# A minibinder against the bS18 alanine N-acetyltransferase

Let's begin with the surface to be covered. It is a stretch of β-sheet where aromatic and aliphatic side chains lie among several glutamates and an arginine, bordered by loops that carry prolines, tyrosines and more acidic residues. It belongs to our target, the [ribosomal protein bS18]-alanine N-acetyltransferase from Actinomycetes.

Here is the target sequence: MTTGTVTIGPLQHADVPKCHEIELALFPGEDPWSENAFHSELDNGNYYIGAYAADELVGYAGLAASPHEASVHTIAVVKHWQGRGVGKLLLRTLLARADEIGVPVYLEVRTDNEPAIAMYLAHGFEHLGLRRRYYQPSGADAYTMGRPAQSV

And here is the starting binder, 67 residues long: SEEELREEFEEAAREFLERNDEASFRELKRAMEKLFPKLSARSQFLLMYPFRLLRDRFLGPSRRRAR

Folding the sequences together gives this model.
């Protein structure tokens, strides 16, 4: 599975400094995650994956699952790799895990993030509601979107 | 009946919103878990949204974000 030689693999603790750099670049003013936040997600056993181009991390995503639901905790792609299918590859990998478990998937997305919303709609997500001022300190609104569990 | 269990869930939700404590949250979870198996897959999917809102009010802000 390659999008211009991009491969998916498990995100590792060694990747965390790069994840933090990507967070700072992509999410200024939206409380970018610290390195400790990423380490905690991995230590909790949440499903985290990375997208790699020639061993360089160019994106990451994470899914937390429980008996009744899964949540996309993050999905991010470095700017110069955006628009090349890396986000779709990451999303599909998380959804495949959710389908193995048999749970619905929920997420929040900025109301103004039209490319992401379109991607989620194309992958079976539907609008569930609006969460005002969900992102802090920016004060940006979020849609909550959900994807029903897929029958086995 | 499903109707009786829905009313139990709604009452537990009202109690939780008033008390906002661990005991009332546990009762809300228990009410949801009793109701859940009686629901269609579609109803289960839809019920999770309001339950997630209540859970977030109790547990505090989620670390979840879109790109």
């Amino acid at each position: 599975m390659t999008t211009g030689t991009v491969t998916i693999g498990p995100l590792q603790h060694a990747d965390v400094p790069k994840c933090h750099e990507i967070e700072l670049a992509l999410f200024p003013g939206e409380d970018p995650w610290s390195e400790n936040a990423f380490h905690s997600e991995l230590d909790n056993g949440n499903y985290y994956i990375g997208a790699y181009a020639a061993d360089e991390l160019v994106g990451y995503a994470g899914l937390a699952a429980s008996p009744h639901e899964a949540s996309v905790h993050t999905i991010a792609v470095v700017k110069h790799w955006q628009g090349r299918g890396v986000g779709k590859l990451l999303l599909r990998t998380l959804l495949a895990r959710a389908d193995e478990i048999g749970v619905p998937v929920y997420l929040e997305v900025r109301t103004d993030n039209e490319p992401a919303i379109a991607m989620y709609l194309a992958h079976g997500f539907e609008h569930l509601g609006l969460r005002r001022r969900y992102y802090q300190p920016s004060g940006a609104d979020a849609y909550t979107m959900g994807r029903p569990a897929q029958s086995v | 009946s499903e109707e009786e269990l829905r009313e139990e869930f709604e009452e537990a939700a009202r109690e939780f919103l008033e008390r906002n404590d661990e005991a009332s949250f546990r009762e809300l979870k228990r009410a949801m878990e009793k109701l859940f198996p009686k629901l269609s897959a579609r109803s289960q999917f839809l019920l999770m949204y309001p339950f997630r809102l209540l859970r977030d009010r109790f547990l505090g802000p989620s670390r979840r974000r879109a790109r």

The binder lays its third helix across the sheet, touches the rim with its second helix, and extends an arginine-rich tail toward the neighbouring loops. Every structure and outcome here is computed, so treat the effects on binding as presumably reasonable guesses that have not been measured.

We compare each candidate with the reference, the best design so far. Replacements are always in the binder, and the partners I name for them are always in the target.

## The sheet and the tail

Our first candidate combines Y49W, R52L and A66V. In helix 3, Tyr49 rests on Leu128, Gly129 and Thr144, while Arg52 forms salt bridges with Glu69 and Glu108, hydrogen-bonds to Ser71 and leans on Tyr106. In the tail, Ala66 grazes Ile75, Glu108 and Val109.

For this variant, predicted affinity falls sharply relative to the reference. Trp49 keeps the old partners and Val66 reaches Tyr120, but Leu52 gives up the salt bridges and hydrogen bond. Losing a positive charge among glutamates is a plausible cause, though the replacements cannot be separated.

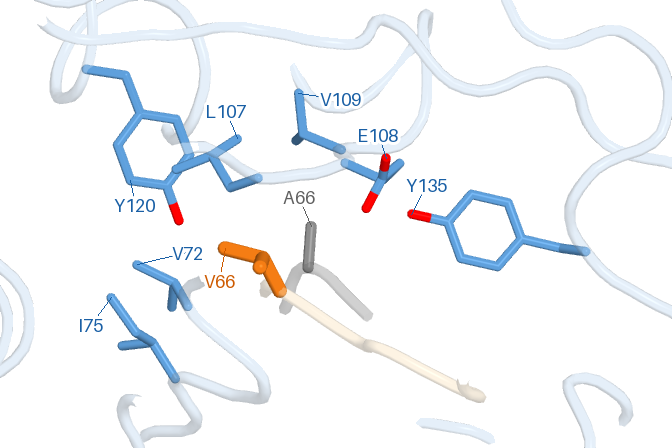
A66V, with the old side chain gray, the new one orange, and target residues including Ile75, Glu108 and Tyr120 blue. The close-ups each come from a single predicted structure, whose polar contacts are dashed; the text follows the consensus of the predictions, so the two can differ.

Next comes F45R. Phe45, in helix 3, nestles among Pro104, Tyr106, Glu126, Leu128, Gly146, Arg147 and Pro148, with a backbone hydrogen bond to Tyr106. The computed verdict is strongly destabilizing for binding. The binder can no longer be placed reliably, so we have no new contacts to inspect. Presumably this largely nonpolar pocket is a poor home for a charge.

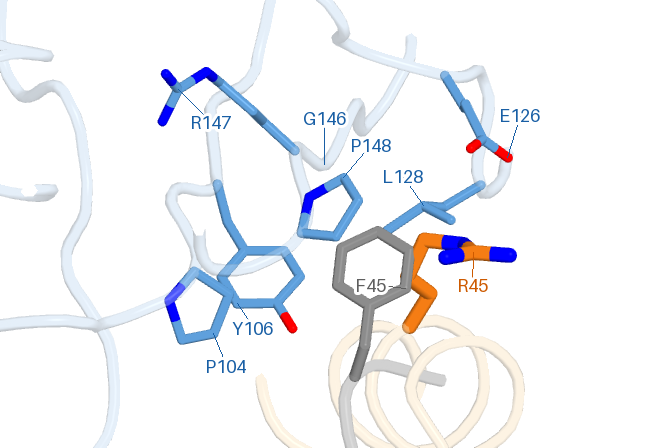
F45R beside target residues Pro104, Tyr106, Leu128 and Pro148.

Now consider F45L, P61V and S62P. Phe45 occupies that same pocket; in the tail, Pro61 has no lasting partner and Ser62 brushes Tyr134. As a result of these replacements, predicted affinity increases, and all three enter the reference.

Leu45 retains the phenylalanine's partners, Val61 stays free, and Pro62 still only brushes Tyr134. Elsewhere, binder Glu33 meets target His68 and binder Ala41 meets target Ala149. Leucine may fit more comfortably, or proline may steady the tail; we cannot credit either alone.

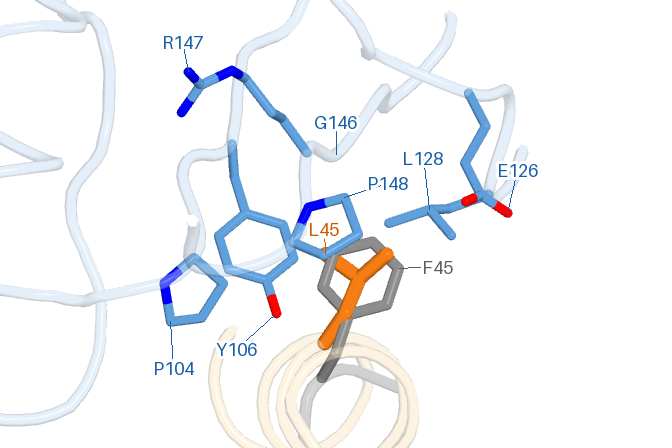
F45L among target residues Tyr106, Glu126, Leu128 and Pro148.

We turn to L45V, R64E and A66I. Leu45 fills the pocket. In the tail, Arg64 pairs with Glu108 and lies against Ser71 and His73, while Ala66 makes only glancing contacts. For this candidate, modelled affinity drops far below the reference.

Ile66 settles against Val72, Ile75, Leu107 and Tyr120, but Val45 reaches less of the pocket, and Glu64 loses the salt bridge while finding Trp33. A shorter anchor and a reversed charge probably outweigh the added packing.

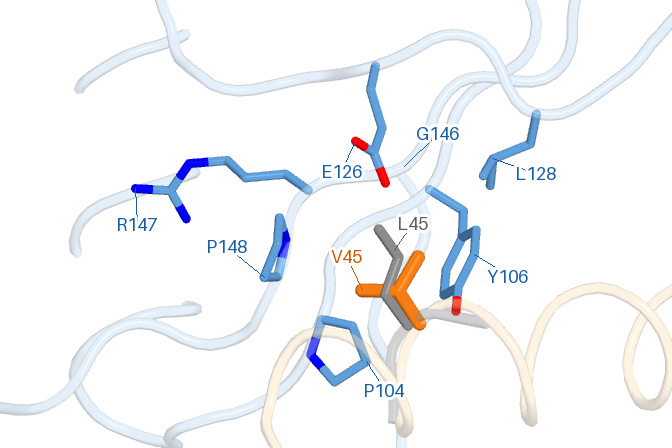
L45V with target residues Tyr106, Leu128, Gly146 and Pro148.

## The rim and the tyrosine loop

Over in helix 2, F36R replaces a ring that lies against His68 and Pro104. The prediction here is destabilizing for binding. Arg36 keeps His68 and hydrogen-bonds to the backbone of Pro67, but both it and binder Leu45 lose touch with Pro104. This rim seems to value nonpolar coverage above an extra polar bond.

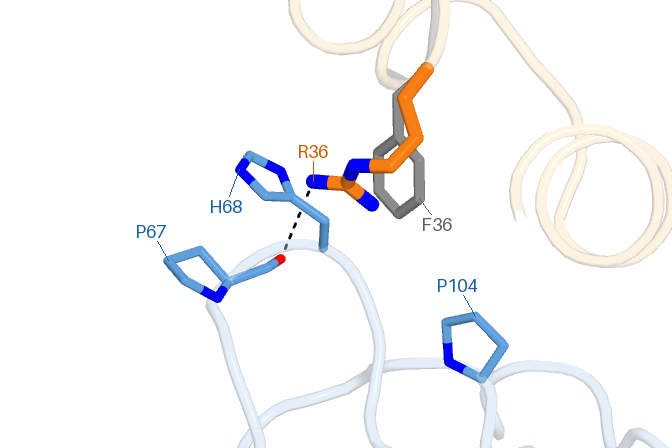
F36R near target residues Pro67, His68 and Pro104.

Back in the tail, we have R63P. Arg63 lies along Tyr134 and hydrogen-bonds to its backbone. With this replacement, expected affinity increases, and Pro63 joins the reference.

The proline sits against both Tyr134 and Tyr135. Farther along, binder Arg65 gains a backbone hydrogen bond to Thr74, and binder Ala66 closes on Val72. Proline suits aromatic surfaces and restricts the backbone, so it may hold the tail in a useful shape.

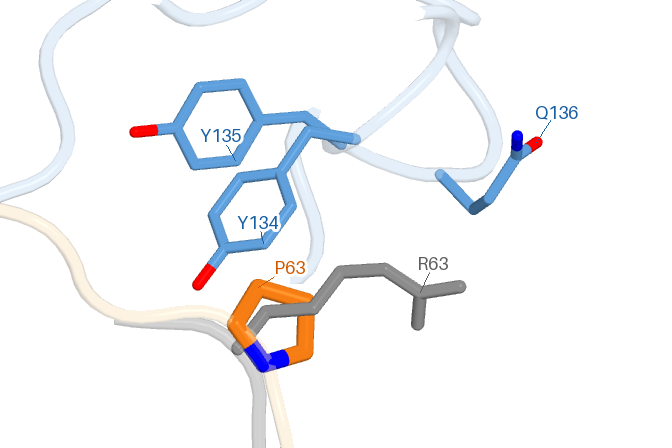
R63P alongside target residues Tyr134, Tyr135 and Gln136.

## The patch at target Leu128 and Thr144

What about Y49Q? Tyr49 covers Leu128 and Thr144 and has a backbone hydrogen bond with Tyr106. For the Y49Q variant, predicted affinity falls relative to the reference. Gln49 keeps Tyr106 and Leu128 but loses Thr144, and the salt bridges from binder Asp56 to Arg131 and binder Arg64 to Glu108 disappear. The broad ring may help seat the helix and its neighbours.

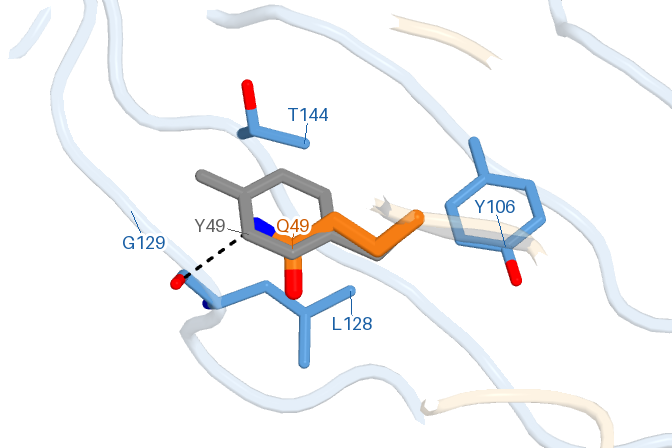
Y49Q with target residues Tyr106, Leu128, Gly129 and Thr144.

Another candidate carries E11R, R26E and Y49A. Glu11 in helix 1 and Arg26 in helix 2 have no regular target partners, while Tyr49 covers the patch we just saw. The modelled effect is destabilizing for binding. Arg11 and Glu26 remain unengaged, and Ala49 hardly reaches Tyr106 or Leu128. The missing ring is the likeliest explanation, although the charge swaps could contribute.

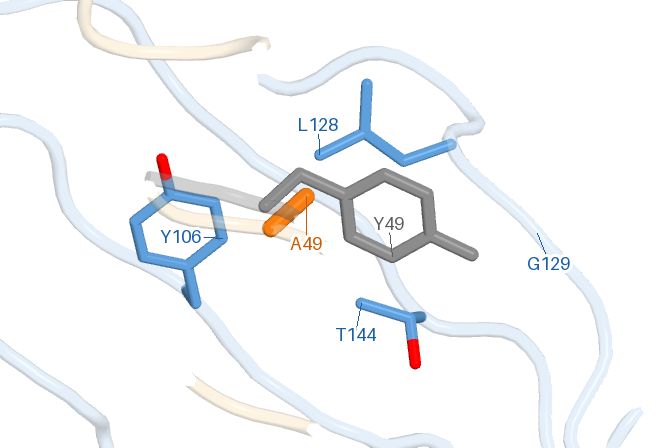
Y49A facing target residues Tyr106, Leu128 and Thr144.

## The edges of the helical interface

Take M32R, in helix 2, where methionine rests against His68. As a result of this replacement, computed affinity decreases steeply. Arg32 still touches His68, but binder Phe36 loses Pro104 and binder Tyr49 loses its hydrogen bond to Tyr106. The local contact doesn't explain so large an effect; perhaps the charge disturbs how the helices sit together.

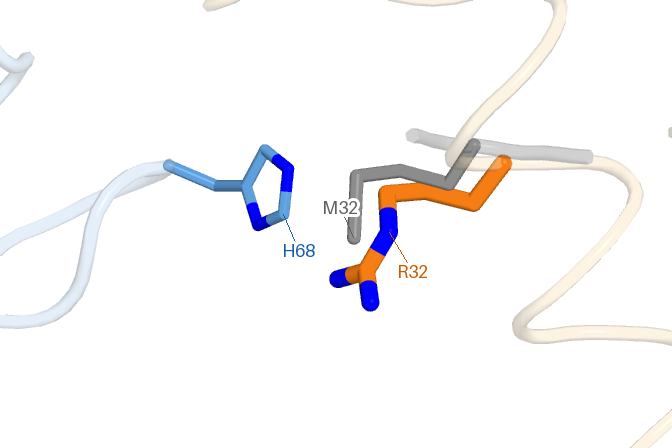
M32R next to target residue His68.

Then there is L53E, in helix 3, where leucine lies against Arg131. For this variant, predicted affinity stays about level, and we keep the reference. Glu53 makes a salt bridge with Arg131 but also approaches the negative Glu108. Attraction and repulsion may roughly cancel.

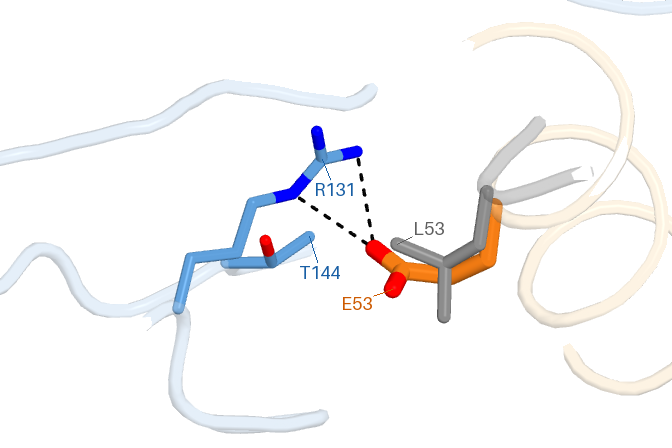
L53E with target residues Arg131 and Thr144.

A41V changes an alanine early in helix 3 that touches Ala149. The computed verdict is essentially neutral for binding, so the alanine stays. Valine meets the same partner and nothing more, which suggests there is room here but little to gain from filling it.

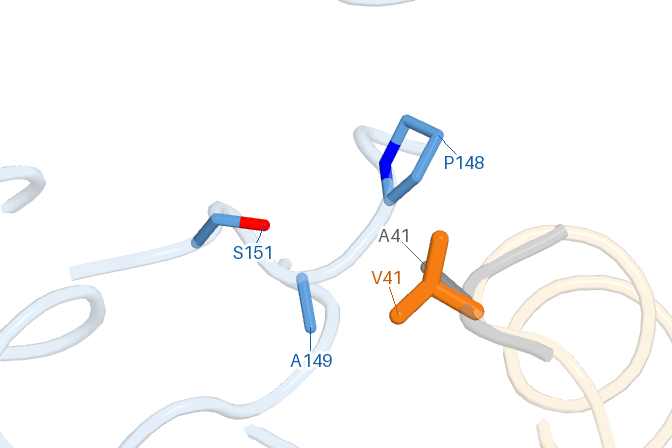
A41V near target residues Pro148, Ala149 and Ser151.

## The helices and tail together

Now we combine F36L, Y49I and R67L. Phe36 covers His68 and Pro104, Tyr49 covers Leu128 and Thr144, and the terminal Arg67 lies on Phe27 while pairing with Glu30. With these replacements, expected affinity decreases.

Leu67 moves to Ile75 and Ala116, making backbone hydrogen bonds with Ile75 and Asn113. Meanwhile Leu36 scarcely reaches His68, and Ile49 loses Thr144. The tail's new contacts apparently cannot repay the loss of the rings and the salt bridge.

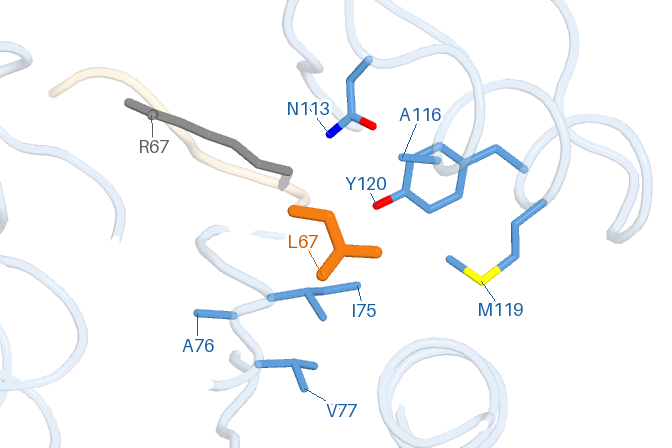
R67L among target residues Ile75, Asn113, Ala116 and Tyr120.

Next we have L45Y, Y49R and P63L. Leu45 sits in the pocket, Tyr49 on the adjoining patch, and Pro63 against Tyr134 and Tyr135. For this variant, predicted affinity falls far below the reference, and no dependable bound arrangement emerges. A buried hydroxyl, a charge on the patch or a looser tail could each be responsible.

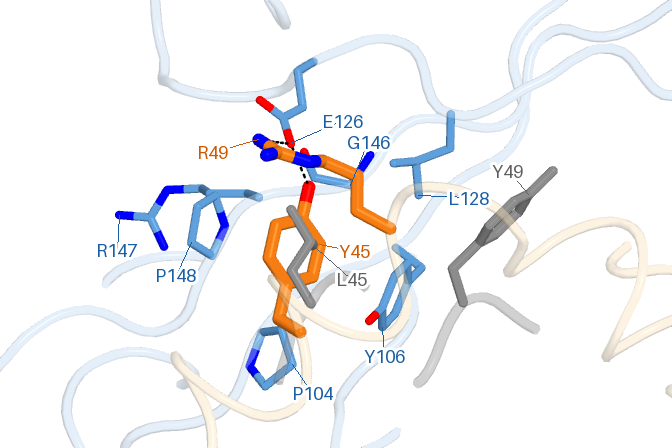
L45Y and Y49R with target residues Tyr106, Glu126, Leu128 and Pro148.

## Around target Glu126

R42Q replaces a helix 3 arginine that forms a salt bridge with Glu126. The prediction is about neutral for binding, and the reference stands. Gln42 hydrogen-bonds to the same glutamate, so the charge itself looks dispensable.

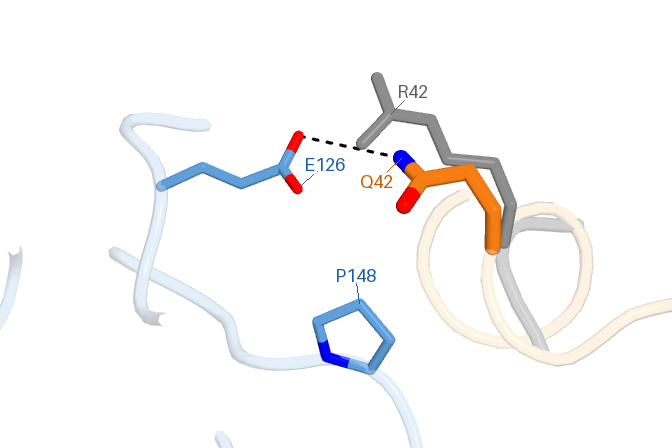
R42Q beside target residues Glu126 and Pro148.

R42L puts a nonpolar side chain in place of that same partner for Glu126. As a result, modelled affinity roughly holds, and again we keep the reference. Leu42 only skims the glutamate. Even the hydrogen bond therefore seems optional, perhaps because water competes well for polar groups here.

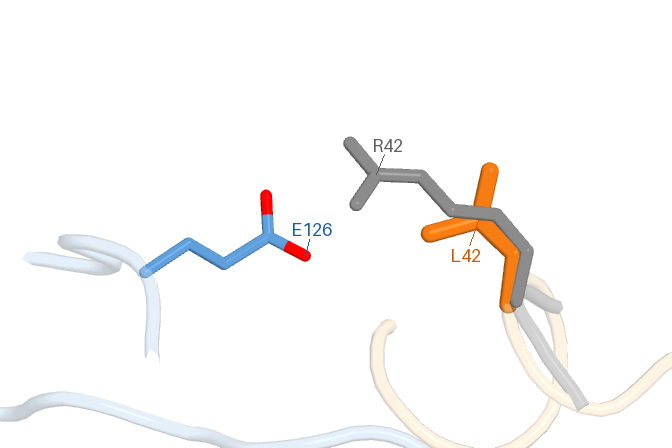
R42L beside target residue Glu126.

Staying in this part of helix 3, consider A41G, R42N and Q44R. Ala41 touches Ala149, Arg42 pairs with Glu126, and Gln44 grazes Pro104, Tyr106 and Ala149. For this candidate, predicted affinity falls sharply against the reference.

Gly41 loses its contact, Asn42 hardly meets Glu126, and Arg44 settles on Pro104, while binder Phe36 loses both His68 and Pro104. Glycine may loosen the helix, or the new arginine may displace Phe36 from the rim.

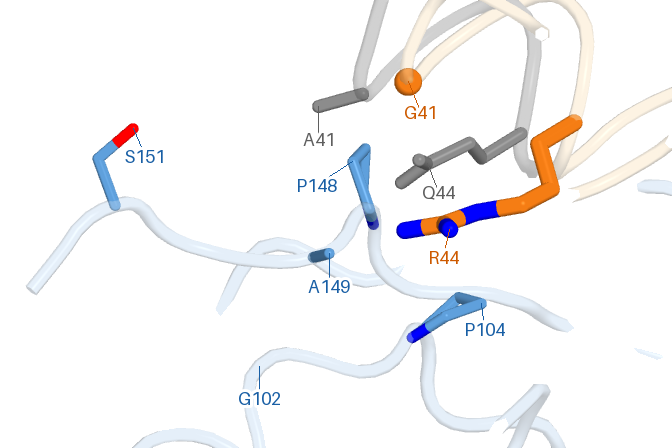
Q44R and A41G near target residues Pro104, Pro148 and Ala149.

## The pocket and the charged part of the sheet

Here are L45V, R64M and R65E together. Leu45 fills the pocket and Arg64 pairs with Glu108. Arg65 rests on Trp33 and hydrogen-bonds to the backbone of Glu30 and Asp31, while its own backbone bonds to His73, Thr74 and Ile75. The computed verdict is strongly destabilizing for binding.

Val45 again covers less of the pocket, Met64 cannot form the salt bridge, and Glu65 leaves the acidic loop for Tyr135. Poorer filling and lost positive charge may both contribute.

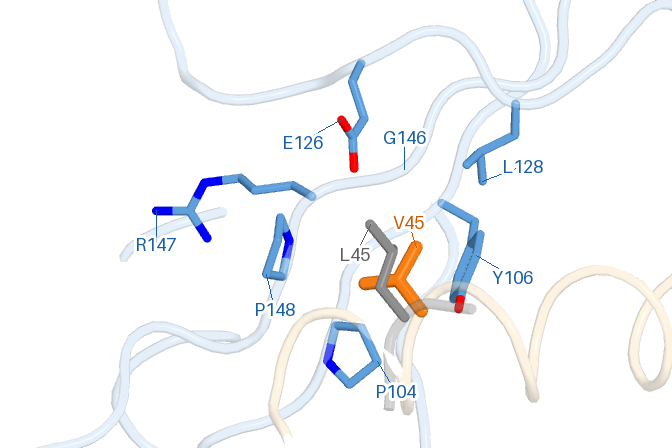
L45V among target residues Tyr106, Glu126, Leu128 and Pro148.

L45A changes only the leucine that contacts Tyr106, Glu126, Leu128 and Gly146 through Pro148. As a result, expected affinity decreases greatly. Ala45 keeps the backbone hydrogen bond to Tyr106, but its packing shrinks to Pro148, and a new salt bridge from binder Arg65 to Glu23 does not compensate. This is our cleanest evidence that the pocket probably needs side-chain bulk.

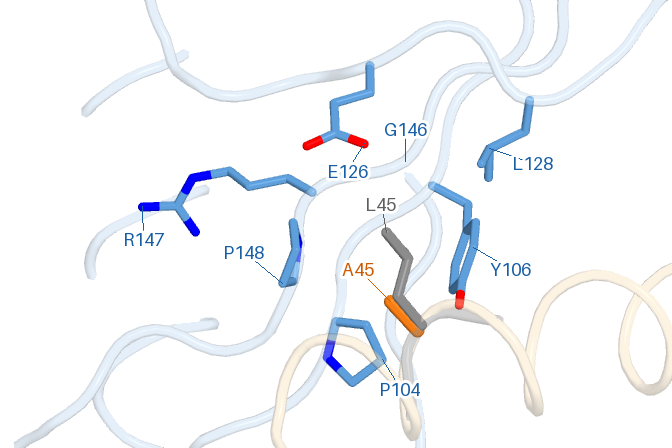
L45A with target residues Tyr106, Leu128, Arg147 and Pro148.

Now take L45R, R52Y and D56V, all in helix 3. Leu45 occupies the pocket, Arg52 engages Ser71, Tyr106 and Glu108, and Asp56 pairs with Arg131. For this variant, predicted affinity drops steeply relative to the reference, and the binder's placement becomes too uncertain to read contacts. Arginine at position 45 has that effect on its own in the starting design, so it may suffice here, though removing the salt bridges could add to the cost.

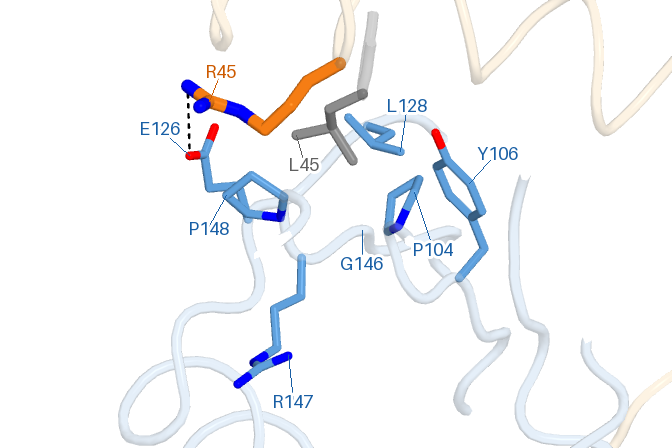
L45R among target residues Pro104, Tyr106, Glu126 and Leu128.

## The whole interface

The best design overall carries F45L, P61V, S62P and R63P. It is predicted to bind better than the starting design, and its interface is modelled with confidence.

Its sequence is: SEEELREEFEEAAREFLERNDEASFRELKRAMEKLFPKLSARSQLLLMYPFRLLRDRFLGVPPRRAR

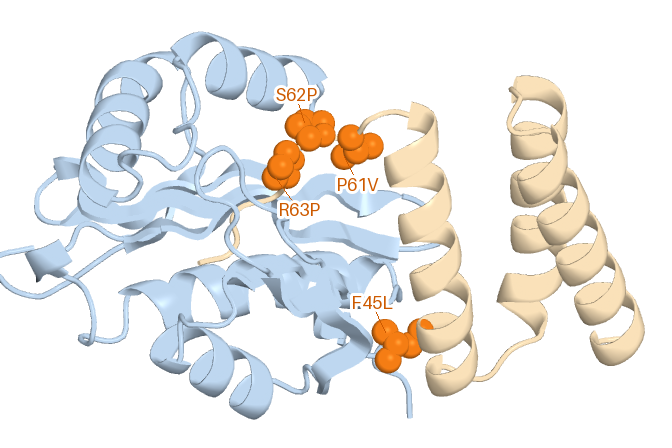
The final complex, with the target pale blue, the binder pale orange, and side chains that differ from the start as orange spheres.

So what does this target want? The predictions favor a substantial nonpolar side chain at binder position 45, between target Tyr106, Leu128 and Pro148. Leucine and phenylalanine both fit. Alanine and arginine fare badly, as do the combinations containing valine or tyrosine. Around that anchor, they favor the binder's aromatic Tyr49 on the sheet, with its Met32 and Phe36 at the rim by target His68.

In the tail, they favor proline at position 63 against the target's tyrosine loop. They also lean toward keeping binder Arg52 and Arg64 near target Glu108, and binder Arg65 by the acidic loop, although that evidence comes only from combined replacements. Binder positions 41, 42 and 53 tolerate the single replacements tried, without gain.

What the predictions ask us to avoid is underfilling the pocket, stripping aromatic rings from the contacting helices, putting arginine at binder positions 32, 36 or 45, and, more tentatively, turning the tail's positive charges negative.